The target is a Fis family transcriptional regulator from Burkholderiaceae.

Target sequence: MDQASVREQSLTSHLALAACRDGHGNGHLFNELMRTVYLAWFLQQDGYGNEPVGRFKAAEYAVEAALELAHAANEWVLAEDAVPVFKSLLALHDAQLATVPQHKIVSADRRLRQFLAGTASSPVPDADPDGMS

Starting minibinder sequence: KKKKKKKKKKEAKKFLKKILYEGRDLLEEAGIESIEELFERNGDALSFVLSVLDKEELKTIWDEFKNQ

Structure prediction before any mutation:
Amino acid sequence: MDQASVREQSLTSHLALAACRDGHGNGHLFNELMRTVYLAWFLQQDGYGNEPVGRFKAAEYAVEAALELAHAANEWVLAEDAVPVFKSLLALHDAQLATVPQHKIVSADRRLRQFLAGTASSPVPDADPDGMS
Amino acid sequence: KKKKKKKKKKEAKKFLKKILYEGRDLLEEAGIESIEELFERNGDALSFVLSVLDKEELKTIWDEFKNQ
């Protein structure tokens, strides 16, 4: 992935968060956020990052809550206390995109596509009370 | 109806300005040089703005942003 593509992906993710935060989100934008979170998770599993697992789980919980509200009230809402969670995970992913070898990024994207094609509900393990597993 | 439209325009302008000023470094790093380019490449995230503001309003806000 060349540098221009890396910067475009980072911009797309940050704009998705801004829209979701300000009440202009939709299912596609929440999906974009979660794809970025899962890519960051797979790259962290390869040694690129040290965010606690609980932060990734908190992002999942926030999107699950948004999905429930969308189904019940047709309203896509990102909770304000979830905004810092996504900001930290997007910052992690920005750093990964800037430093991680391209073949590792391609490999993580392949794992994301494999996860999406499967039946598992999450690639992220459940967190212990302290956010460690 | 007219009051709702004015309120939506104010909200759309506020949202667009927030994106531009908070995201200045990201826009520069991505090589976004015009308002047309921004919306062409990021229309899903900016769909609310596109539904409310016309081209002249968008360009005015972009030009103000670039003069900062």
């Amino acid at each position: 992935m060349d540098q221009a593509s890396v910067r475009e992906q980072s911009l797309t993710s940050h704009l998705a968060l801004a829209a979701c935060r300000d009440g202009h989100g939709n299912g596609h934008l929440f999906n974009e956020l979660m794809r970025t979170v899962y890519l960051a998770w797979f790259l962290q599993q390869d040694g690129y990052g040290n965010e606690p697992v609980g932060r990734f789980k908190a992002a999942e919980y926030a999107v699950e809550a948004a999905l429930e509200l969308a189904h019940a009230a047709n309203e896509w809402v990102l909770a304000e206390d979830a905004v810092p969670v996504f900001k930290s995970l997007l910052a992690l992913h920005d750093a990964q995109l800037a430093t991680v070898p391209q073949h590792k990024i391609v490999s993580a994207d392949r794992r994301l596509r494999q996860f999406l094609a499967g039946t598992a509900s999450s690639p992220v393990p459940d967190a212990d009370p302290d956010g460690m597993s | 109806k007219k009051k709702k439209k004015k309120k939506k325009k104010k909200e759309a302008k506020k949202f667009l300005k927030k994106i531009l000023y908070e995201g200045r470094d990201l826009l520069e790093e991505a090589g976004i040089e015009s308002i047309e380019e921004l919306f062409e490449r990021n229309g899903d995230a900016l769909s609310f703005v596109l539904s409310v503001l016309d081209k002249e309003e968008l360009k005015t806000i972009w030009d103000e942003f670039k003069n900062q």

All structures and binding effects described here are computed, and however reasonable they look, none has been measured.

## Step 1: L27I

What does L27I, a swap between isomers in the binder's first helix, do to the starting design?

It is predicted to strengthen binding. The starting binder cannot be placed reliably on the target, whereas the mutant settles with I27 against target L11. Both side chains are hydrophobic, so shape probably makes the difference. The mutant becomes the working design, the basis for further mutations until one improves on it.

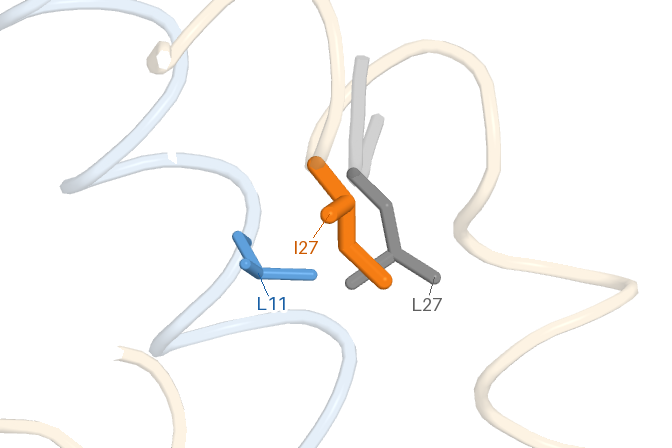
Binder mutation L27I beside target L11, with the old side chain gray, the new one orange and the target residue blue. Each close-up shows one of several predicted models, with close polar atoms joined by dashes; the text goes by what most predictions agree on, which may be fewer bonds.

## Step 2: F15L

Can leucine stand in for an aromatic ring in the first helix, as in F15L?

Computed binding goes down sharply. Binder F15 rests against target A18, A19, D22 and H24, and with leucine there the binder has no dependable placement. The broad ring probably covers this patch as a smaller side chain cannot. F15 stays.

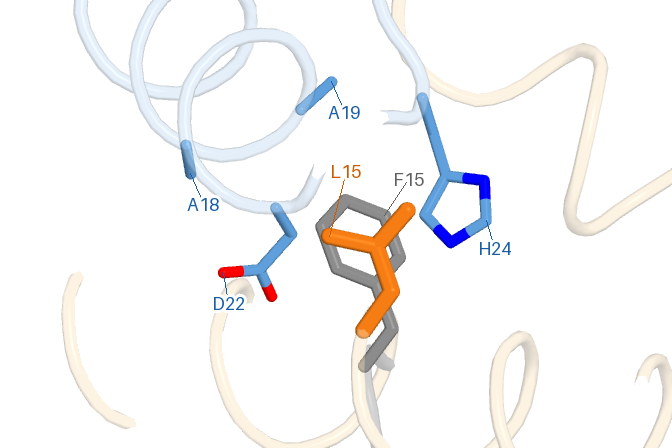
Binder mutation F15L with target A18, A19, D22 and H24.

## Step 3: A45I+F48S

What happens when A45I+F48S enlarges one side chain of the second helix and shrinks another?

The predicted effect is strongly negative, and the pair is dropped. Binder A45 had touched target L15, and binder F48 had lain against target H24; now the docking is uncertain. Crowding at 45, loss of the ring at 48, or both could be responsible.

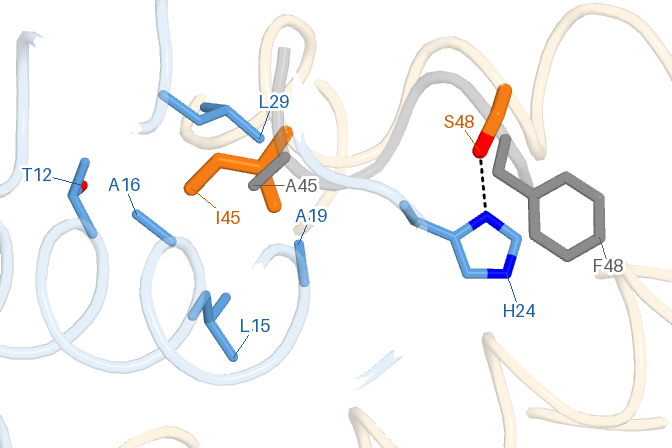
Binder mutations A45I+F48S with target T12, L15, A16, A19, H24 and L29.

## Step 4: I19F

How does the first helix take a larger hydrophobic residue, I19F?

The mutation is expected to hurt. Binder I19 sits against target L15, and phenylalanine leaves the complex without a well-defined arrangement. The ring may be too bulky for this spot, so I19 is retained.

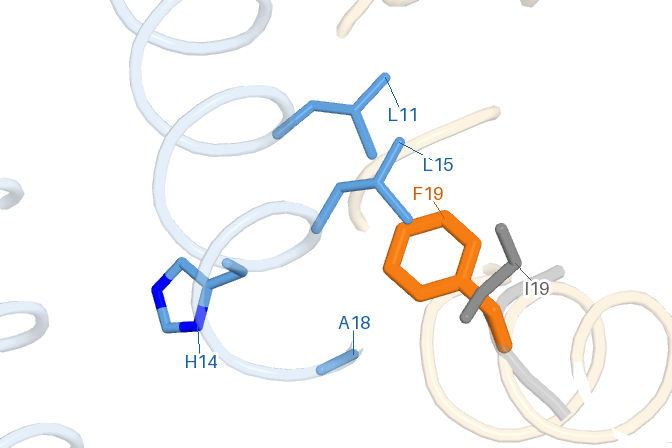
Binder mutation I19F with target L11, H14, L15 and A18.

## Step 5: A30I

What comes of adding bulk late in the first helix with A30I?

This is expected to enhance affinity. Alanine reached only target E8, while isoleucine also meets target R7 and L11. The added nonpolar coverage seems to outweigh a contact lost between binder L26 and target H14. A30I joins the working design.

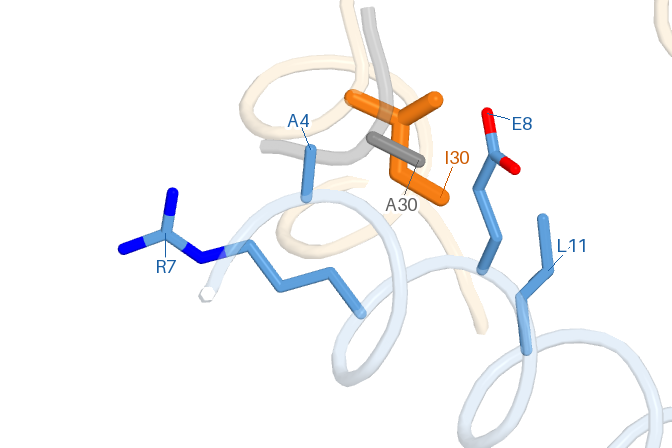
Binder mutation A30I with target A4, R7, E8 and L11.

## Step 6: K1G+D44H

K1G+D44H replaces charged residues at the binder's tip and in its second helix. Which way does the prediction move?

Computed binding goes up, and both mutations are kept. Position 1 makes no lasting contact as either residue. At 44, histidine gives up aspartate's hydrogen bond to target H28 but lies against both H28 and L29. That makes D44H the likelier contributor, though it is not tested alone.

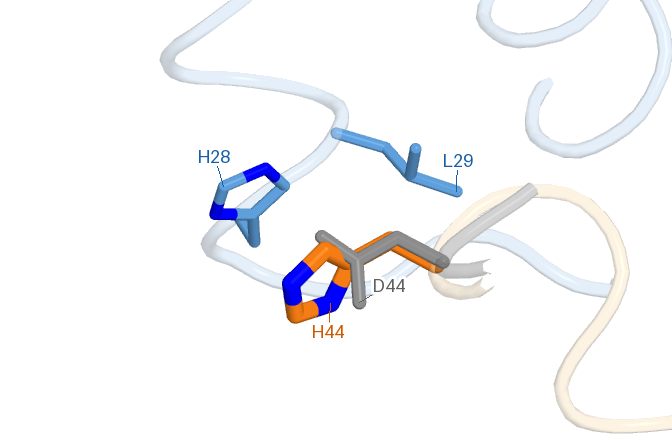
Binder mutation D44H with target H28 and L29.

## Step 7: E11V+F48I

How does E11V+F48I fare, with a branched hydrophobic residue in each helix?

It is predicted to weaken binding greatly and is discarded. Binder E11 and F48 both lean on target H24, and without them no reliable binding arrangement emerges. The shorter replacements may fail to reach the histidine, but their effects cannot be separated.

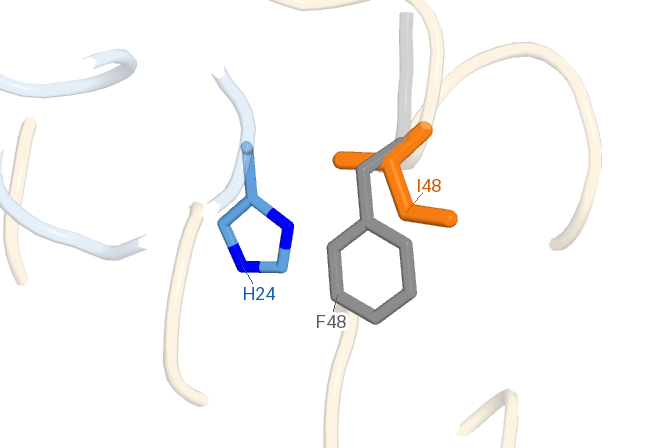
Binder mutation F48I with target H24.

## Step 8: L26Y

What does L26Y achieve by bringing a ring and a hydroxyl to the first helix?

It is expected to reduce affinity substantially. Tyrosine keeps leucine's contacts with target R7, S10 and L11, reaches H14, and hydrogen-bonds to target H14 and D94. However, binder I27 leaves target L11 and binder H44 leaves target L29. The ring may shift the binder at a cost the new bonds cannot repay. L26 remains.

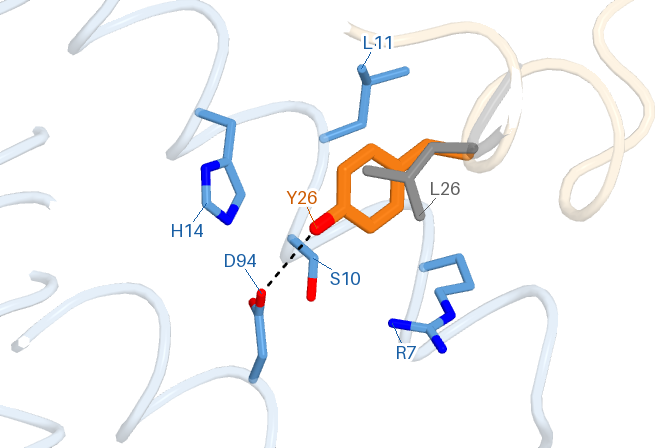
Binder mutation L26Y with target R7, S10, L11, H14 and D94.

## Step 9: G23L

What if a glycine in the first helix acquires a side chain through G23L?

The predicted effect is positive. Glycine had no stable contact, whereas leucine nestles among target L11, H14 and L15, although binder H44 loses touch with target L29. Leucine probably fills a hydrophobic gap, and it also favors a helix more than glycine does. G23L is carried forward.

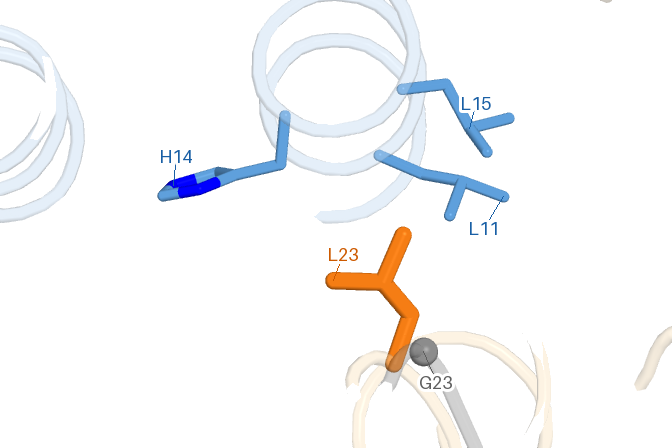
Binder mutation G23L with target L11, H14 and L15.

## Step 10: E29D+R41K

Does E29D+R41K matter, given that it shortens a side chain in each helix and preserves both charges?

The pair is expected to help and is adopted. Binder position 29 loses its salt bridge to target R7 and now only grazes it. Binder K41 keeps the salt bridge to target E8 without arginine's close packing. These reduced contacts do not explain the gain, and neither mutation can be credited alone.

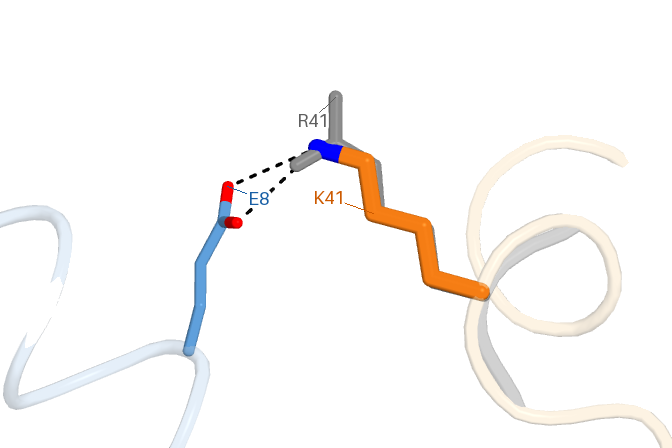
Binder mutation R41K with target E8.

## Step 11: D29I

What follows when D29I makes that first-helix position hydrophobic?

Computed binding is essentially unchanged. Isoleucine lies against target R7, which aspartate only brushed, but the closer contact may merely offset the lost charge attraction. The working design keeps D29.

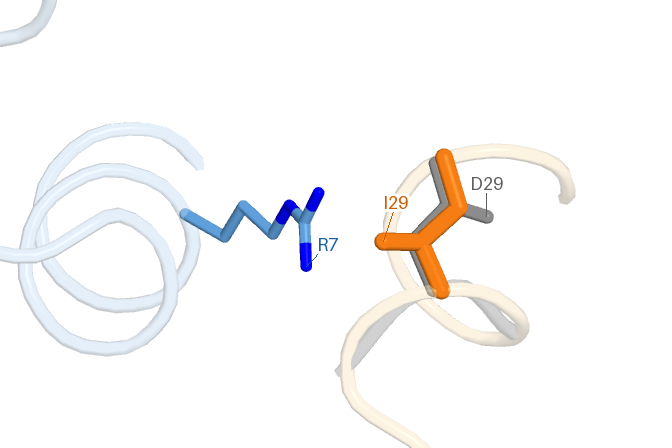
Binder mutation D29I with target R7.

## Step 12: E11M+F15M

How do flexible methionines serve the first helix in E11M+F15M?

They are expected to hurt considerably, and neither is kept. Binder position 11 loses its hold on target H24, while M15 retains target A19 and H24 but misses A18 and D22. Farther away, target R7 gains a salt bridge to binder D29 and loses contact with binder L26. Thinner coverage around target H24 is a plausible cause, with either mutation or both contributing.

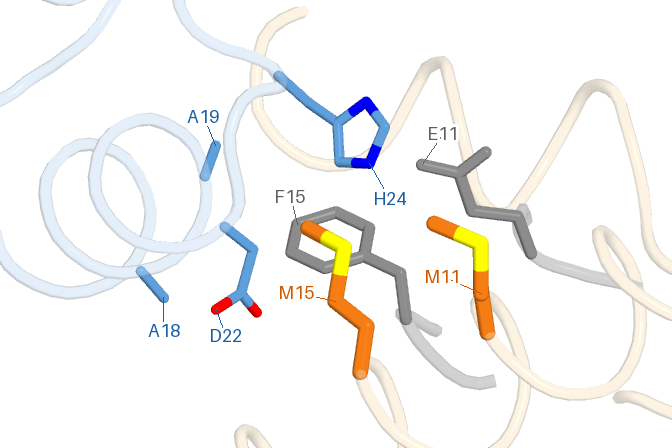
Binder mutations E11M+F15M with target A18, A19, D22 and H24.

## Step 13: D29N

What is the effect of D29N, which removes a charge from the first helix with little change in shape?

It is predicted to weaken binding, so D29 stays. Both residues only skim target R7, and the contacts offer no explanation. Perhaps asparagine forfeits a longer-range attraction to the arginine without the compensating contact that isoleucine made.

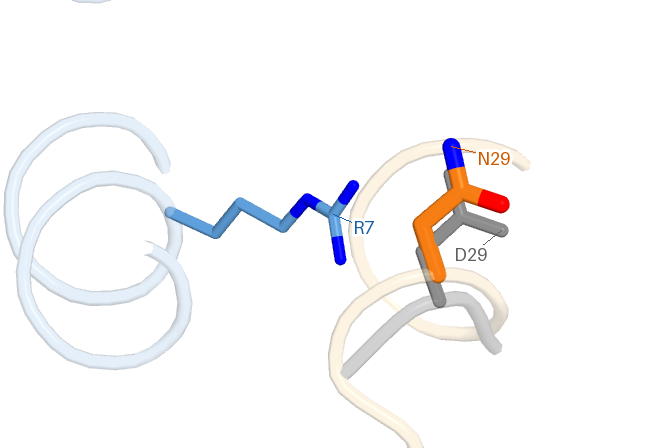
Binder mutation D29N with target R7.

## Step 14: E22R

How does the design respond to a charge reversal in its first helix, E22R?

Computed binding goes down steeply. Binder E22 formed a salt bridge with target R21, and arginine instead puts a positive charge beside it. The new side chain pairs with target D22, and binder K18 is no longer close to R21, but apparently neither makes up for turning attraction into repulsion. The glutamate is retained.

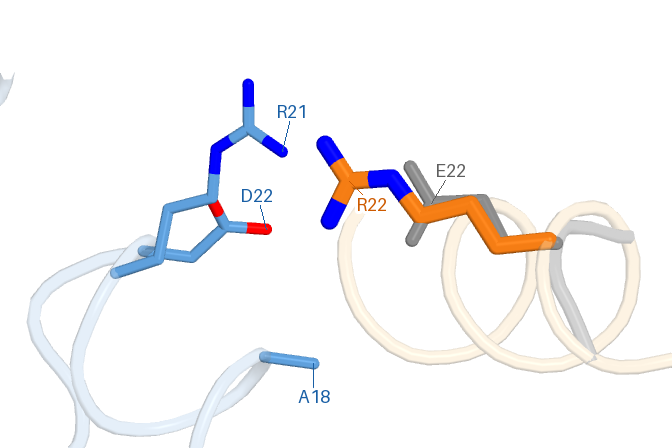
Binder mutation E22R with target A18, R21 and D22.

## Step 15: F48E

Can a carboxylate replace a ring in the second helix, as in F48E?

The predicted effect is negative. Glutamate hydrogen-bonds to target H24, but the ring's packing on that histidine disappears, as does that of binder E11. This suggests that H24 is better served by a broad surface than by a polar partner at this position. F48 is left in place.

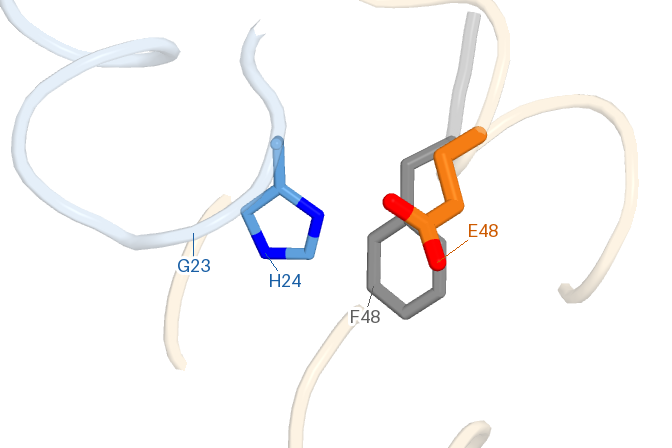
Binder mutation F48E with target G23 and H24.

## Step 16: L46R

What happens when L46R adds a positive charge to the second helix?

It is expected to reduce affinity markedly and is set aside. Neither residue steadily touches the target, yet the interface rearranges. Binder L38 gains target L11, and binder H44 gains target L29 and a backbone hydrogen bond to target N26. Meanwhile binder E11 and L23 lose target H24 and H14, respectively. L46 may support the binder's own fold and so position other residues.

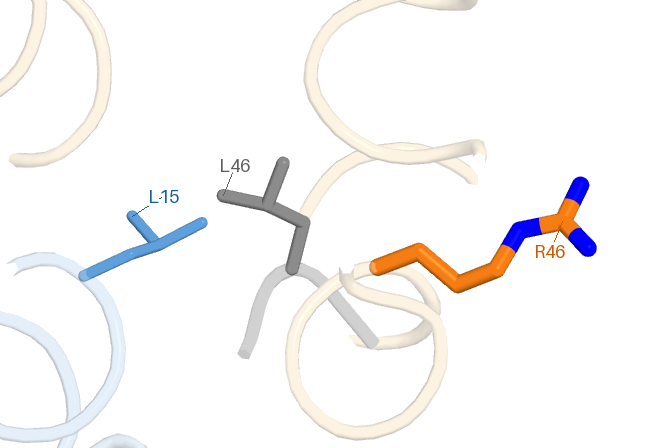
Binder mutation L46R with target L15.

## Step 17: F15L

Does F15L behave differently now that the working design has changed around it?

Again it is predicted to weaken binding severely. This time the binder keeps a defined position, with its leucine touching target D22 and H24 but missing A18 and A19. That supports the idea that the ring is needed to reach those small alanines. F15 is kept.

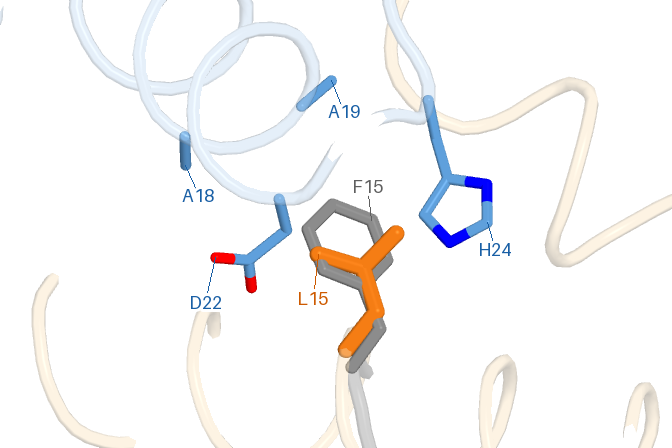
Binder mutation F15L with target A18, A19, D22 and H24.

## Step 18: H44P

What does a proline do in the second helix, as in H44P?

The predicted effect is about neutral. Proline rests against target H28 as histidine did. It often disrupts helices, but this position seems to tolerate it, and the contact survives. With no clear gain, H44 stays.

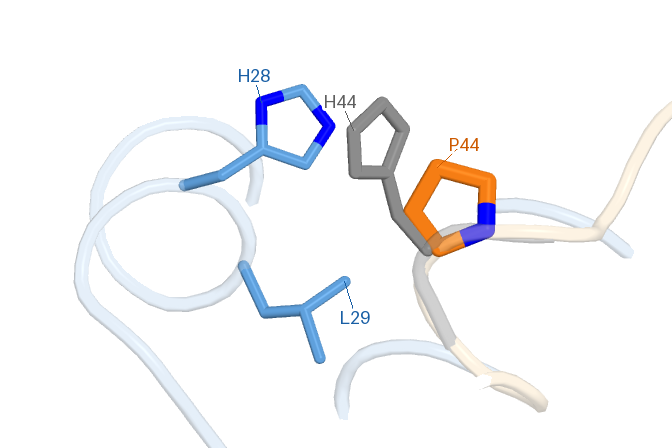
Binder mutation H44P with target H28 and L29.

## Step 19: I19V+N42F

I19V+N42F trims a side chain in the first helix and adds a ring to the second. What is the net result?

Computed binding goes down, and the pair is not adopted. Binder V19 still touches target L15. Binder F42 meets target E8, L11 and L15 but loses asparagine's hydrogen bond to target T12. The cost could come from that bond, the smaller valine, or both.

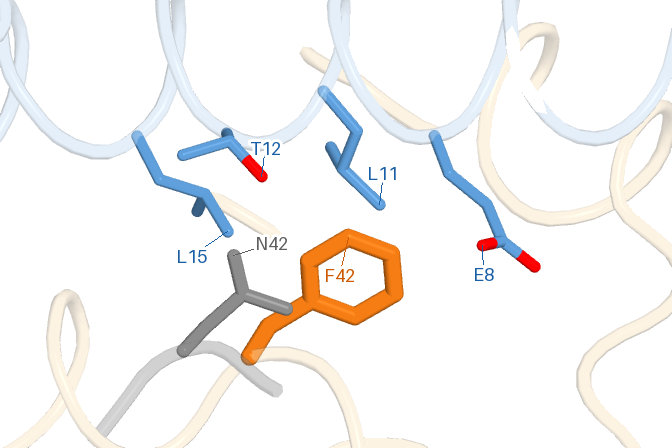
Binder mutation N42F with target E8, L11, T12 and L15.

## What the predictions favor

The best design is the one from step 10, carrying K1G+G23L+L27I+E29D+A30I+R41K+D44H. Its predicted binding is far better than that of the start, and its interface is modelled with confidence.

Final sequence: GKKKKKKKKKEAKKFLKKILYELRDLIEDIGIESIEELFEKNGHALSFVLSVLDKEELKTIWDEFKNQ

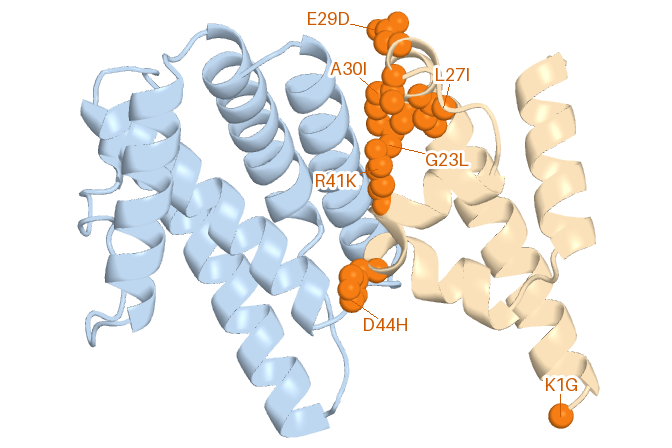
The final complex, with the target pale blue, the binder pale orange and side chains that differ from the start as orange spheres.

The predictions favor an aliphatic face over target L11 and L15, supplied by binder I19, L23, L26, I27 and I30, with a small A45 alongside. Replacing glycine at 23 or alanine at 30 with a larger aliphatic residue is expected to help, whereas the aromatic rings tried at 19 and 26 are expected to hurt.

Rings are favored around target H24. Binder F15 spans the patch from target A18 to H24, and binder F48 and E11 also lie against that histidine. Every variant that replaces either phenylalanine lowers computed binding.

Among polar contacts, the predictions favor an acid at binder 22, facing target R21. The best design also pairs binder K18 with target D22, binder K41 with target E8, and binder N42 with target T12, though none of these is tested alone. There is some latitude at binder 44, where histidine and proline both meet target H28, and at binder 29, where aspartate and isoleucine do about equally well and asparagine does worse.

The predictions argue against arginine at binder 22 or 46, even though the latter has no steady target contact, and against gaining a hydrogen bond at the expense of existing packing.